The starting design is a nanobody against a bacterial SMI1/KNR4 family protein, and it sits on the target using all three CDR loops.

Target sequence: MEQLLTKTEMPEWFSYPREFLRIVEQNLLNFDPWIILEGERLRVRFGGLKKRYPNRNIIPFACREDNDDVACWDKNSRHQVIIIHDFASEGYEYVGKFDSFWDWLRTALEATIEYNE

Starting nanobody: QVQLVESGGALVQPGGSLRLSCAASGFVFRGYLMRWYRQAPGKEREWVAYIAYGIDDPSYEDSVKGRFTISRDDARNTVYLQMNSLKPEDTAVYYCAKVLSGISDDPYASWGQGTQVTVSS

The two are predicted to dock like this:
Amino acid sequence: MEQLLTKTEMPEWFSYPREFLRIVEQNLLNFDPWIILEGERLRVRFGGLKKRYPNRNIIPFACREDNDDVACWDKNSRHQVIIIHDFASEGYEYVGKFDSFWDWLRTALEATIEYNE
Amino acid sequence: QVQLVESGGALVQPGGSLRLSCAASGFVFRGYLMRWYRQAPGKEREWVAYIAYGIDDPSYEDSVKGRFTISRDDARNTVYLQMNSLKPEDTAVYYCAKVLSGISDDPYASWGQGTQVTVSS
Repeated sequence: MEQLLTKTEMPEWFSYPREFLRIVEQNLLNFDPWIILEGERLRVRFGGLKKRYPNRNIIPFACREDNDDVACWDKNSRHQVIIIHDFASEGYEYVGKFDSFWDWLRTALEATIEYNE
Repeated sequence: QVQLVESGGALVQPGGSLRLSCAASGFVFRGYLMRWYRQAPGKEREWVAYIAYGIDDPSYEDSVKGRFTISRDDARNTVYLQMNSLKPEDTAVYYCAKVLSGISDDPYASWGQGTQVTVSS
């Protein structure tokens, strides 16, 4: 099973940001409580999000291990990251937003530090 | 343990302003959506405003739009509610809440003890 979504698995509007691919290539995958989604976990979450929130066009790339928050790219704001609280009733799932993958990563790293102090 | 401590409630005249504060501790504040609720005597608790985590993206209940402003300071673990053009109808105990989802009467939210705002002439 491929680590990330393949061209045939991802929607036409989406391509992985180069900065994300660099992080994955360097095997920087765990920012406790955030973890980068890979393989089967990625595909299960992607499929589940499409079922639960059919009016959203989002691609998950990370999830929190301490709750159901999922970090996603959004078709309507492709440079931004949105945070979806998965399994929330439809219409109540939006809980966070970052202007870029780097802004999300900076915050994920800061959370890792706070979480382990 | 999660602690939320509201402050800044007072007695003010109609048209006045107040700034409420909510000091948070016991959790990673920057990773949670924060909300203000209020409860008037004899009424159910109703949401007032919330702010997503990450960049500031506030939302407001219709009756307070344009008059109230929610903000957060992640460095100080504090959420604020600036209330302008206060009306007698705004009289209530105001509560800060840590919530897991957007707009919800979620019974699993963590609550503060509240701060009293009274607007009367």

Numbering runs sequentially along each chain, not by an antibody scheme. CDR1 lies against the target's helical Thr107, Ala111 and Glu114 and reaches its Arg64. CDR2 pairs backbone to backbone with the target strand carrying Val95 and Lys97, while CDR3 covers the target's His85 and Tyr92. All structures and outcomes here come from computation, not experiment.

The first step combines I55G and I103D. The binder's Ile55 pairs with the backbone of target Lys97 and rests against Lys97, Phe98 and Asp99, while its Ile103 touches target Tyr92. Introducing both greatly decreases predicted affinity, and no reliable pose emerges. Glycine may cost both packing and loop stiffness, but this step cannot separate the two changes.

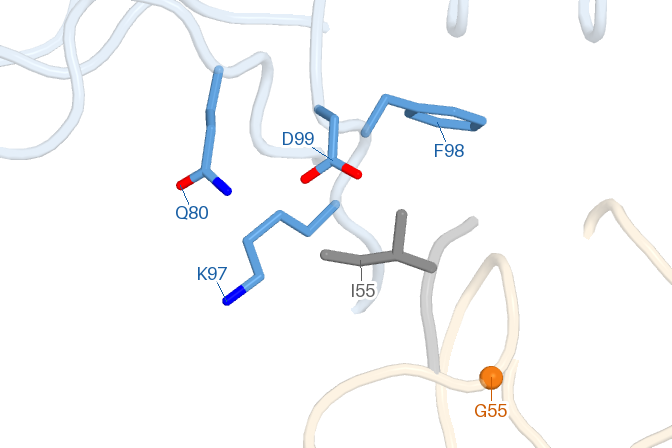
I55G overlaid on the earlier pose, with the old side chain gray, the new residue orange, and target Gln80, Lys97, Phe98 and Asp99 blue. Each close-up shows one of several predicted models, with close polar atoms joined by dashes; the description keeps to bonds found in a majority of the models.

Next come L33P and D56G. The binder's Leu33 leans on target Val95, and its Asp56 has no steady partner. If tested, this pair should come out far ahead of the start, so it becomes the working design. Pro33 keeps the Val95 contact, and Gly56 only grazes target Tyr94 and Lys97. Elsewhere, binder Val28 reaches target Tyr115, binder Ala52 meets Val95, and binder Tyr50 hydrogen-bonds to the Tyr94 backbone, although binder Asp57 loses its packing and a hydrogen bond to Tyr94. A stiffer CDR1, a more pliable CDR2 turn, or both may let the loops settle better.

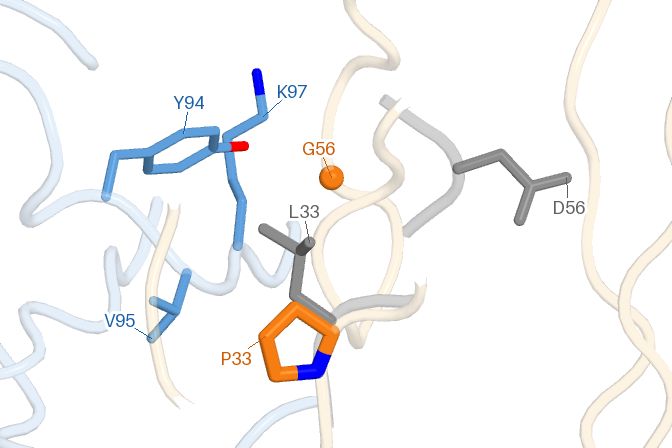
L33P and D56G beside target Tyr94, Val95 and Lys97.

G31K and Y53H follow. The binder's Gly31 bonds through its backbone to target Arg64. Its Tyr53 hydrogen-bonds to target Asp69, packs against Ile83, Val95 and Phe98, and pairs with the strand backbone. The double change is predicted to hurt binding badly. The nanobody docks differently, with Lys31 forming a salt bridge to target Glu38 and His53 meeting target Ile35 and Glu65. Losing the tyrosine anchor could explain this, as could crowding at position 31.

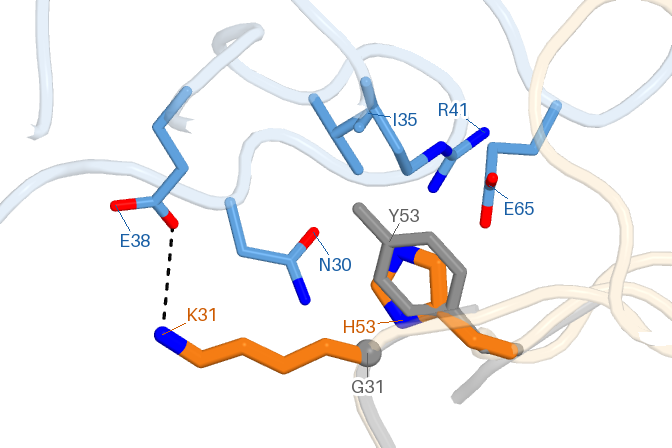
G31K and Y53H, with the binders superposed, near target Asn30, Ile35, Glu38, Arg41 and Glu65.

Another step pairs R30W with A52R. The binder's Arg30 lies along target Thr107 and Glu110 and forms a salt bridge with Glu114, while its Ala52 tucks against target Tyr94 and Val95. Introducing these changes sharply lowers modelled affinity and leaves the pose uncertain. Tryptophan cannot replace the charge pair, and arginine is probably too large for the alanine's space.

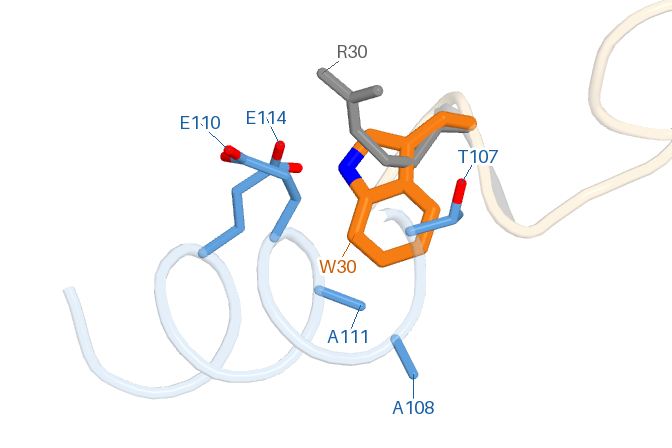
R30W overlaid on the earlier pose, with target Thr107, Ala108, Glu110, Ala111 and Glu114.

D57L replaces a binder aspartate that makes a salt bridge to target Lys97 and a backbone hydrogen bond to Tyr94. In a test, it should fall far behind the working design. No convincing complex forms in the model, plausibly because leucine offers the lysine no countercharge.

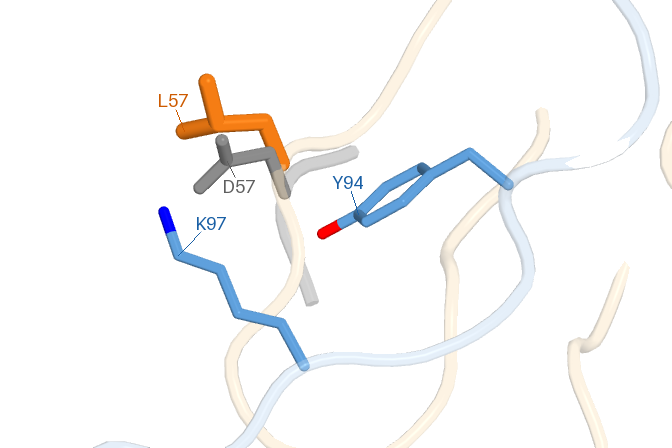
D57L beside target Tyr94 and Lys97.

D57F alters the same aspartate, together with G102M at a binder glycine whose backbone pairs with that of target Tyr92. The combination is expected to hurt binding severely, and the nanobody cannot be placed reliably. The negative charge is again missing, though methionine might also disturb CDR3.

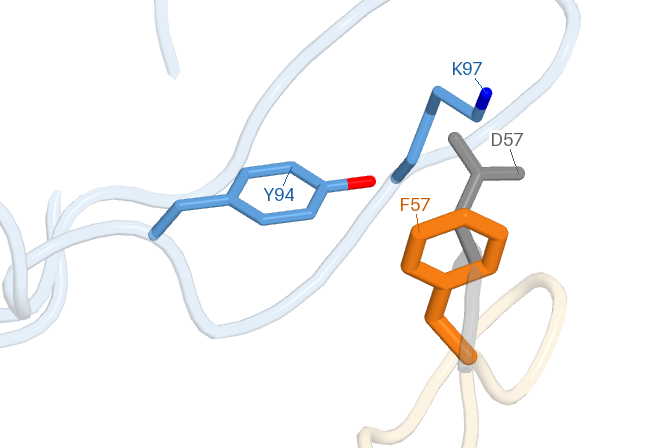
D57F beside target Tyr94 and Lys97.

P33E and I103F replace the binder residues resting on target Val95 and Tyr92, respectively. Introducing them greatly reduces computed affinity, with no dependable pose to inspect. Glutamate seems a poor partner for valine, and phenylalanine may crowd the tyrosine, but neither is tried alone.

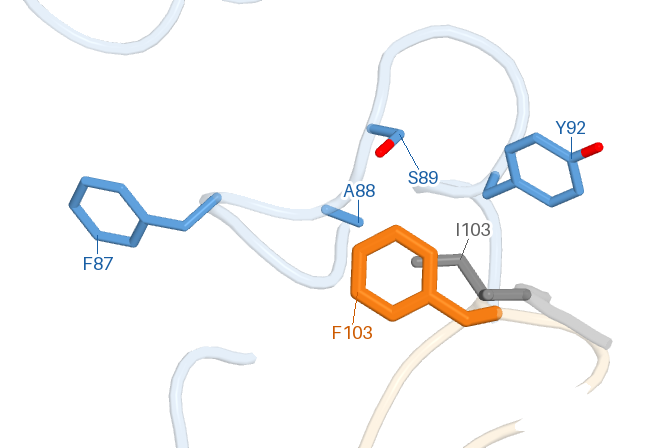
I103F near target Phe87, Ala88, Ser89 and Tyr92.

R30H and D57Y change the binder's salt-bridge partners for target Glu114 and Lys97. If tested, this variant should trail the working design by a wide margin. Its placement is unresolved. Histidine is shorter than arginine and mostly neutral, and tyrosine is uncharged, so both charge pairs are probably lost.

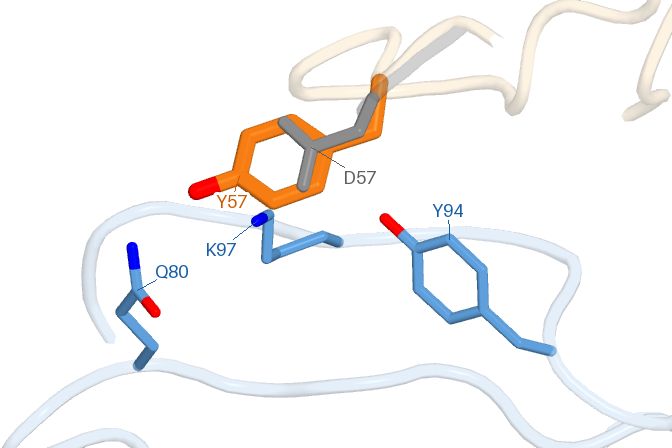
D57Y overlaid on the earlier pose, with target Gln80, Tyr94 and Lys97.

G31P returns to the binder glycine whose backbone bonds to target Arg64. This change is predicted to hurt binding greatly, and it yields no trustworthy pose. Proline restricts backbone angles and lacks an amide hydrogen, so the loop may need a shape that glycine allows, which would also fit the earlier lysine variant.

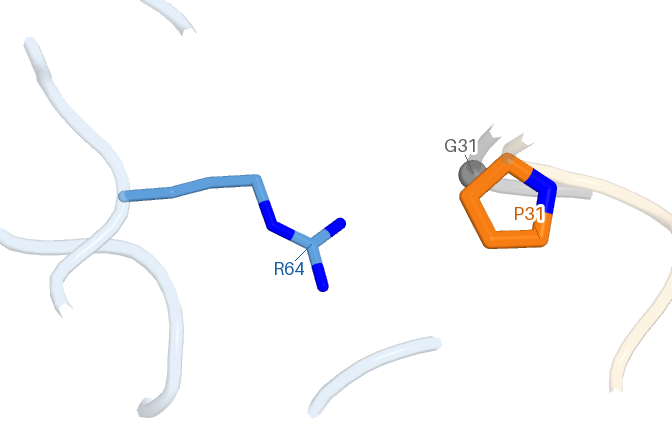
G31P beside target Arg64.

S104P changes a CDR3 serine with no consistent target contact. Introducing it increases predicted affinity, and it joins the working design. Pro104 now packs against target Tyr92, and binder Val28 gains contact with target Ala111, while binder Leu100 stops packing against target His85. Here proline likely adds a nonpolar surface for the aromatic ring while steadying the loop.

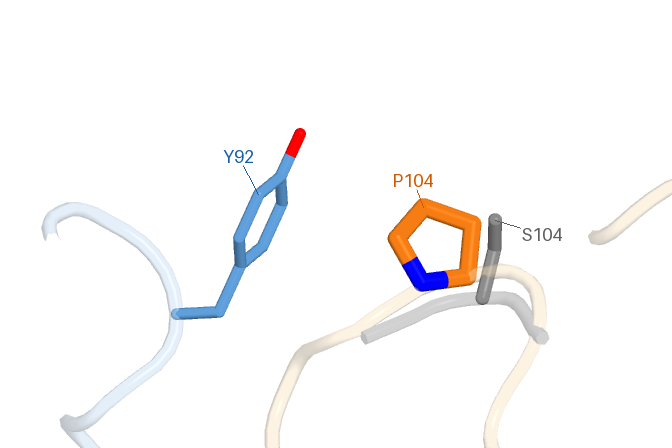
S104P beside target Tyr92.

Y32F removes the hydroxyl from binder Tyr32, which hydrogen-bonds to target Arg64. If tested, it should come out about level with the working design, so Tyr32 stays. Phe32 only brushes target Arg64 and Asn67, suggesting that the hydrogen bond adds little overall.

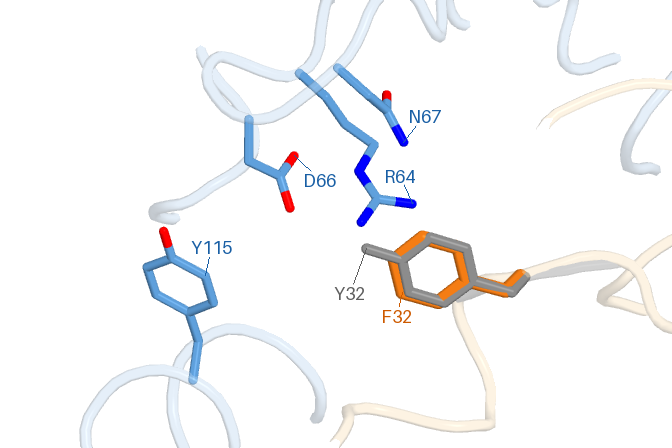
Y32F among target Arg64, Asp66, Asn67 and Tyr115.

V28T alters a binder valine lying against target Ala111, Glu114 and Tyr115. The change is roughly neutral for predicted binding and is not kept. Thr28 retains only the Ala111 contact, so a similarly shaped side chain seems sufficient here.

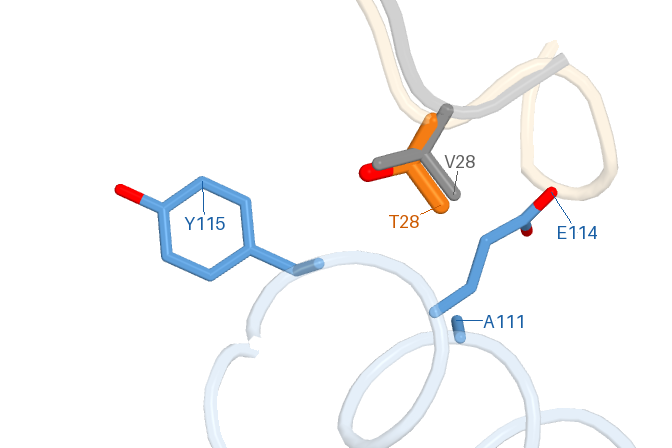
V28T beside target Ala111, Glu114 and Tyr115.

Y32N revisits the binder tyrosine that bonds to target Arg64. Introducing asparagine causes a large drop in expected affinity, and no clear pose is found. Since phenylalanine is tolerated, the ring probably matters more than the hydrogen bond, perhaps by supporting the loop's shape.

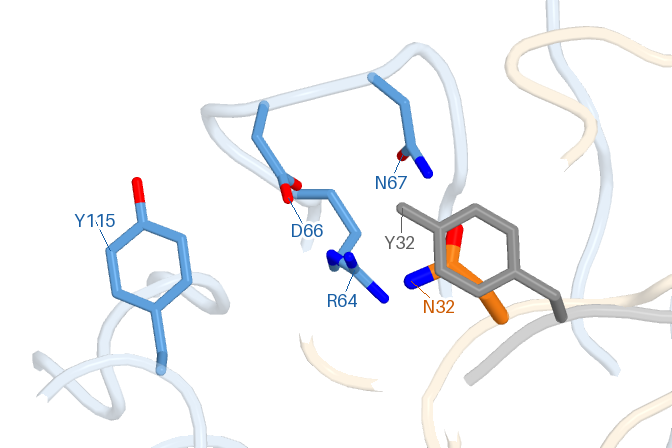
Y32N among target Arg64, Asp66, Asn67 and Tyr115.

I55M comes with G102L. The binder's Ile55 covers target Lys97, Phe98 and Asp99, and its Gly102 pairs with the backbone of target Tyr92. In a test, the pair should land well behind the working design. Both positions keep their backbone pairing, and Leu102 adds contact with Tyr92. However, Met55 packs only against Asp99, and binder Leu100 loses its backbone bond to target His85. Poorer strand packing or a shifted CDR3 could be responsible.

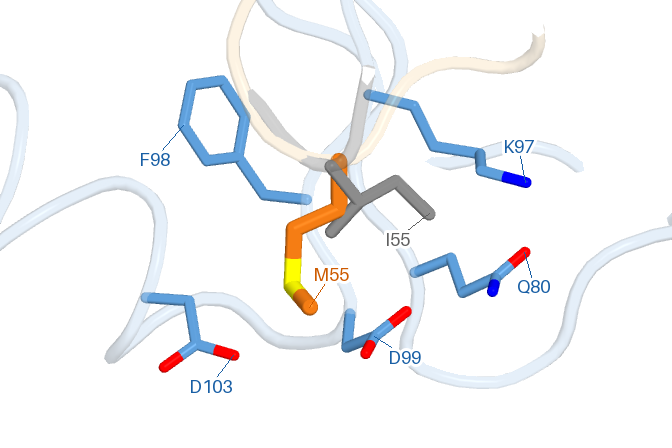
I55M near target Gln80, Lys97, Phe98, Asp99 and Asp103.

I103D now appears alone, at the binder isoleucine touching target Tyr92. The change is predicted to help binding and is carried forward. The new aspartate still rests on Tyr92, so the contacts do not explain the gain. The result points toward I55G as the problem in the first step, although the surrounding sequence has changed since then.

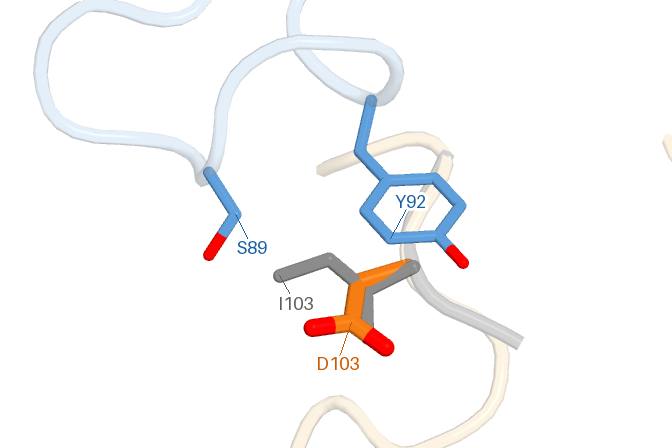
I103D beside target Ser89 and Tyr92.

Y50I replaces the binder tyrosine that hydrogen-bonds to the backbone of target Tyr94. Introducing it decreases modelled affinity, so Tyr50 stays. Ile50 makes no lasting target contact, presumably because it lacks both the reach and the hydroxyl.

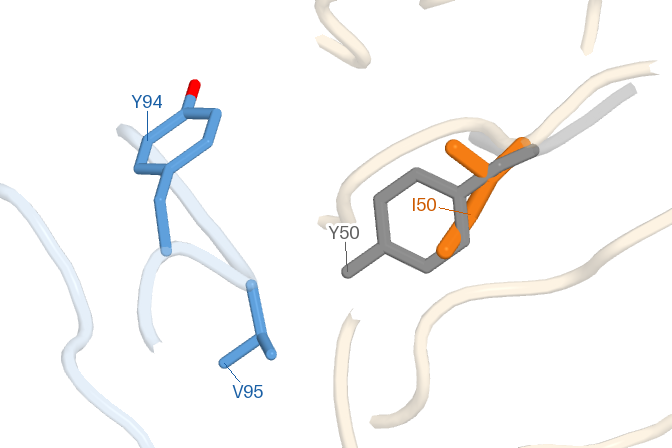
Y50I near target Tyr94 and Val95.

The best design of the series carries L33P, D56G, I103D and S104P. It is predicted to bind far better than the start, with a confidently modelled interface.

Final nanobody: QVQLVESGGALVQPGGSLRLSCAASGFVFRGYPMRWYRQAPGKEREWVAYIAYGIGDPSYEDSVKGRFTISRDDARNTVYLQMNSLKPEDTAVYYCAKVLSGDPDDPYASWGQGTQVTVSS

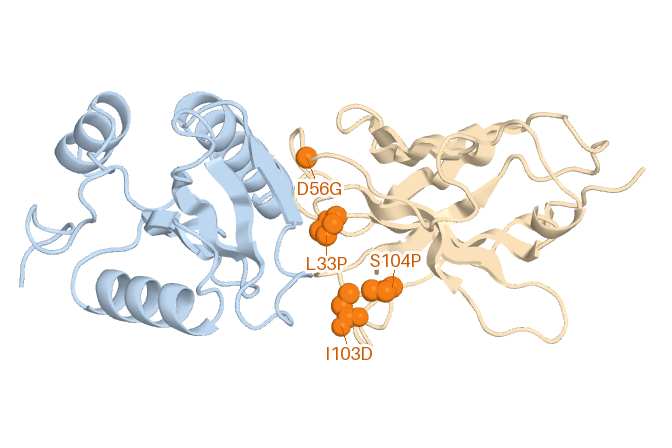
The whole final complex, with the target pale blue, the binder pale orange, and the side chains that differ from the start as orange spheres.

The predictions favor a binder whose CDR2 pairs with the target strand from Val95 to Lys97. On the binder, that means tyrosines at 50 and 53 and probably a small residue at 52 and isoleucine at 55, though only position 50 is changed alone. Gly56 is favored together with Pro33. Keeping Asp57 is the cautious choice, since every variant replacing it fares much worse, even though its salt bridge is not a steady contact in the final model.

In CDR1, the models favor Arg30 facing target Glu114, glycine at 31 and an aromatic ring at 32, with either valine or threonine at 28. In CDR3, they favor Gly102, Asp103 and Pro104 around target Tyr92, with the binder's Leu100 and Ser101 at target His85. They argue against swapping the charges at binder positions 30 and 57 for hydrophobic bulk, enlarging the small residues at 31, 52 and 102, or removing the rings at 32, 50 and 53, bearing in mind that several of these warnings rest on paired changes.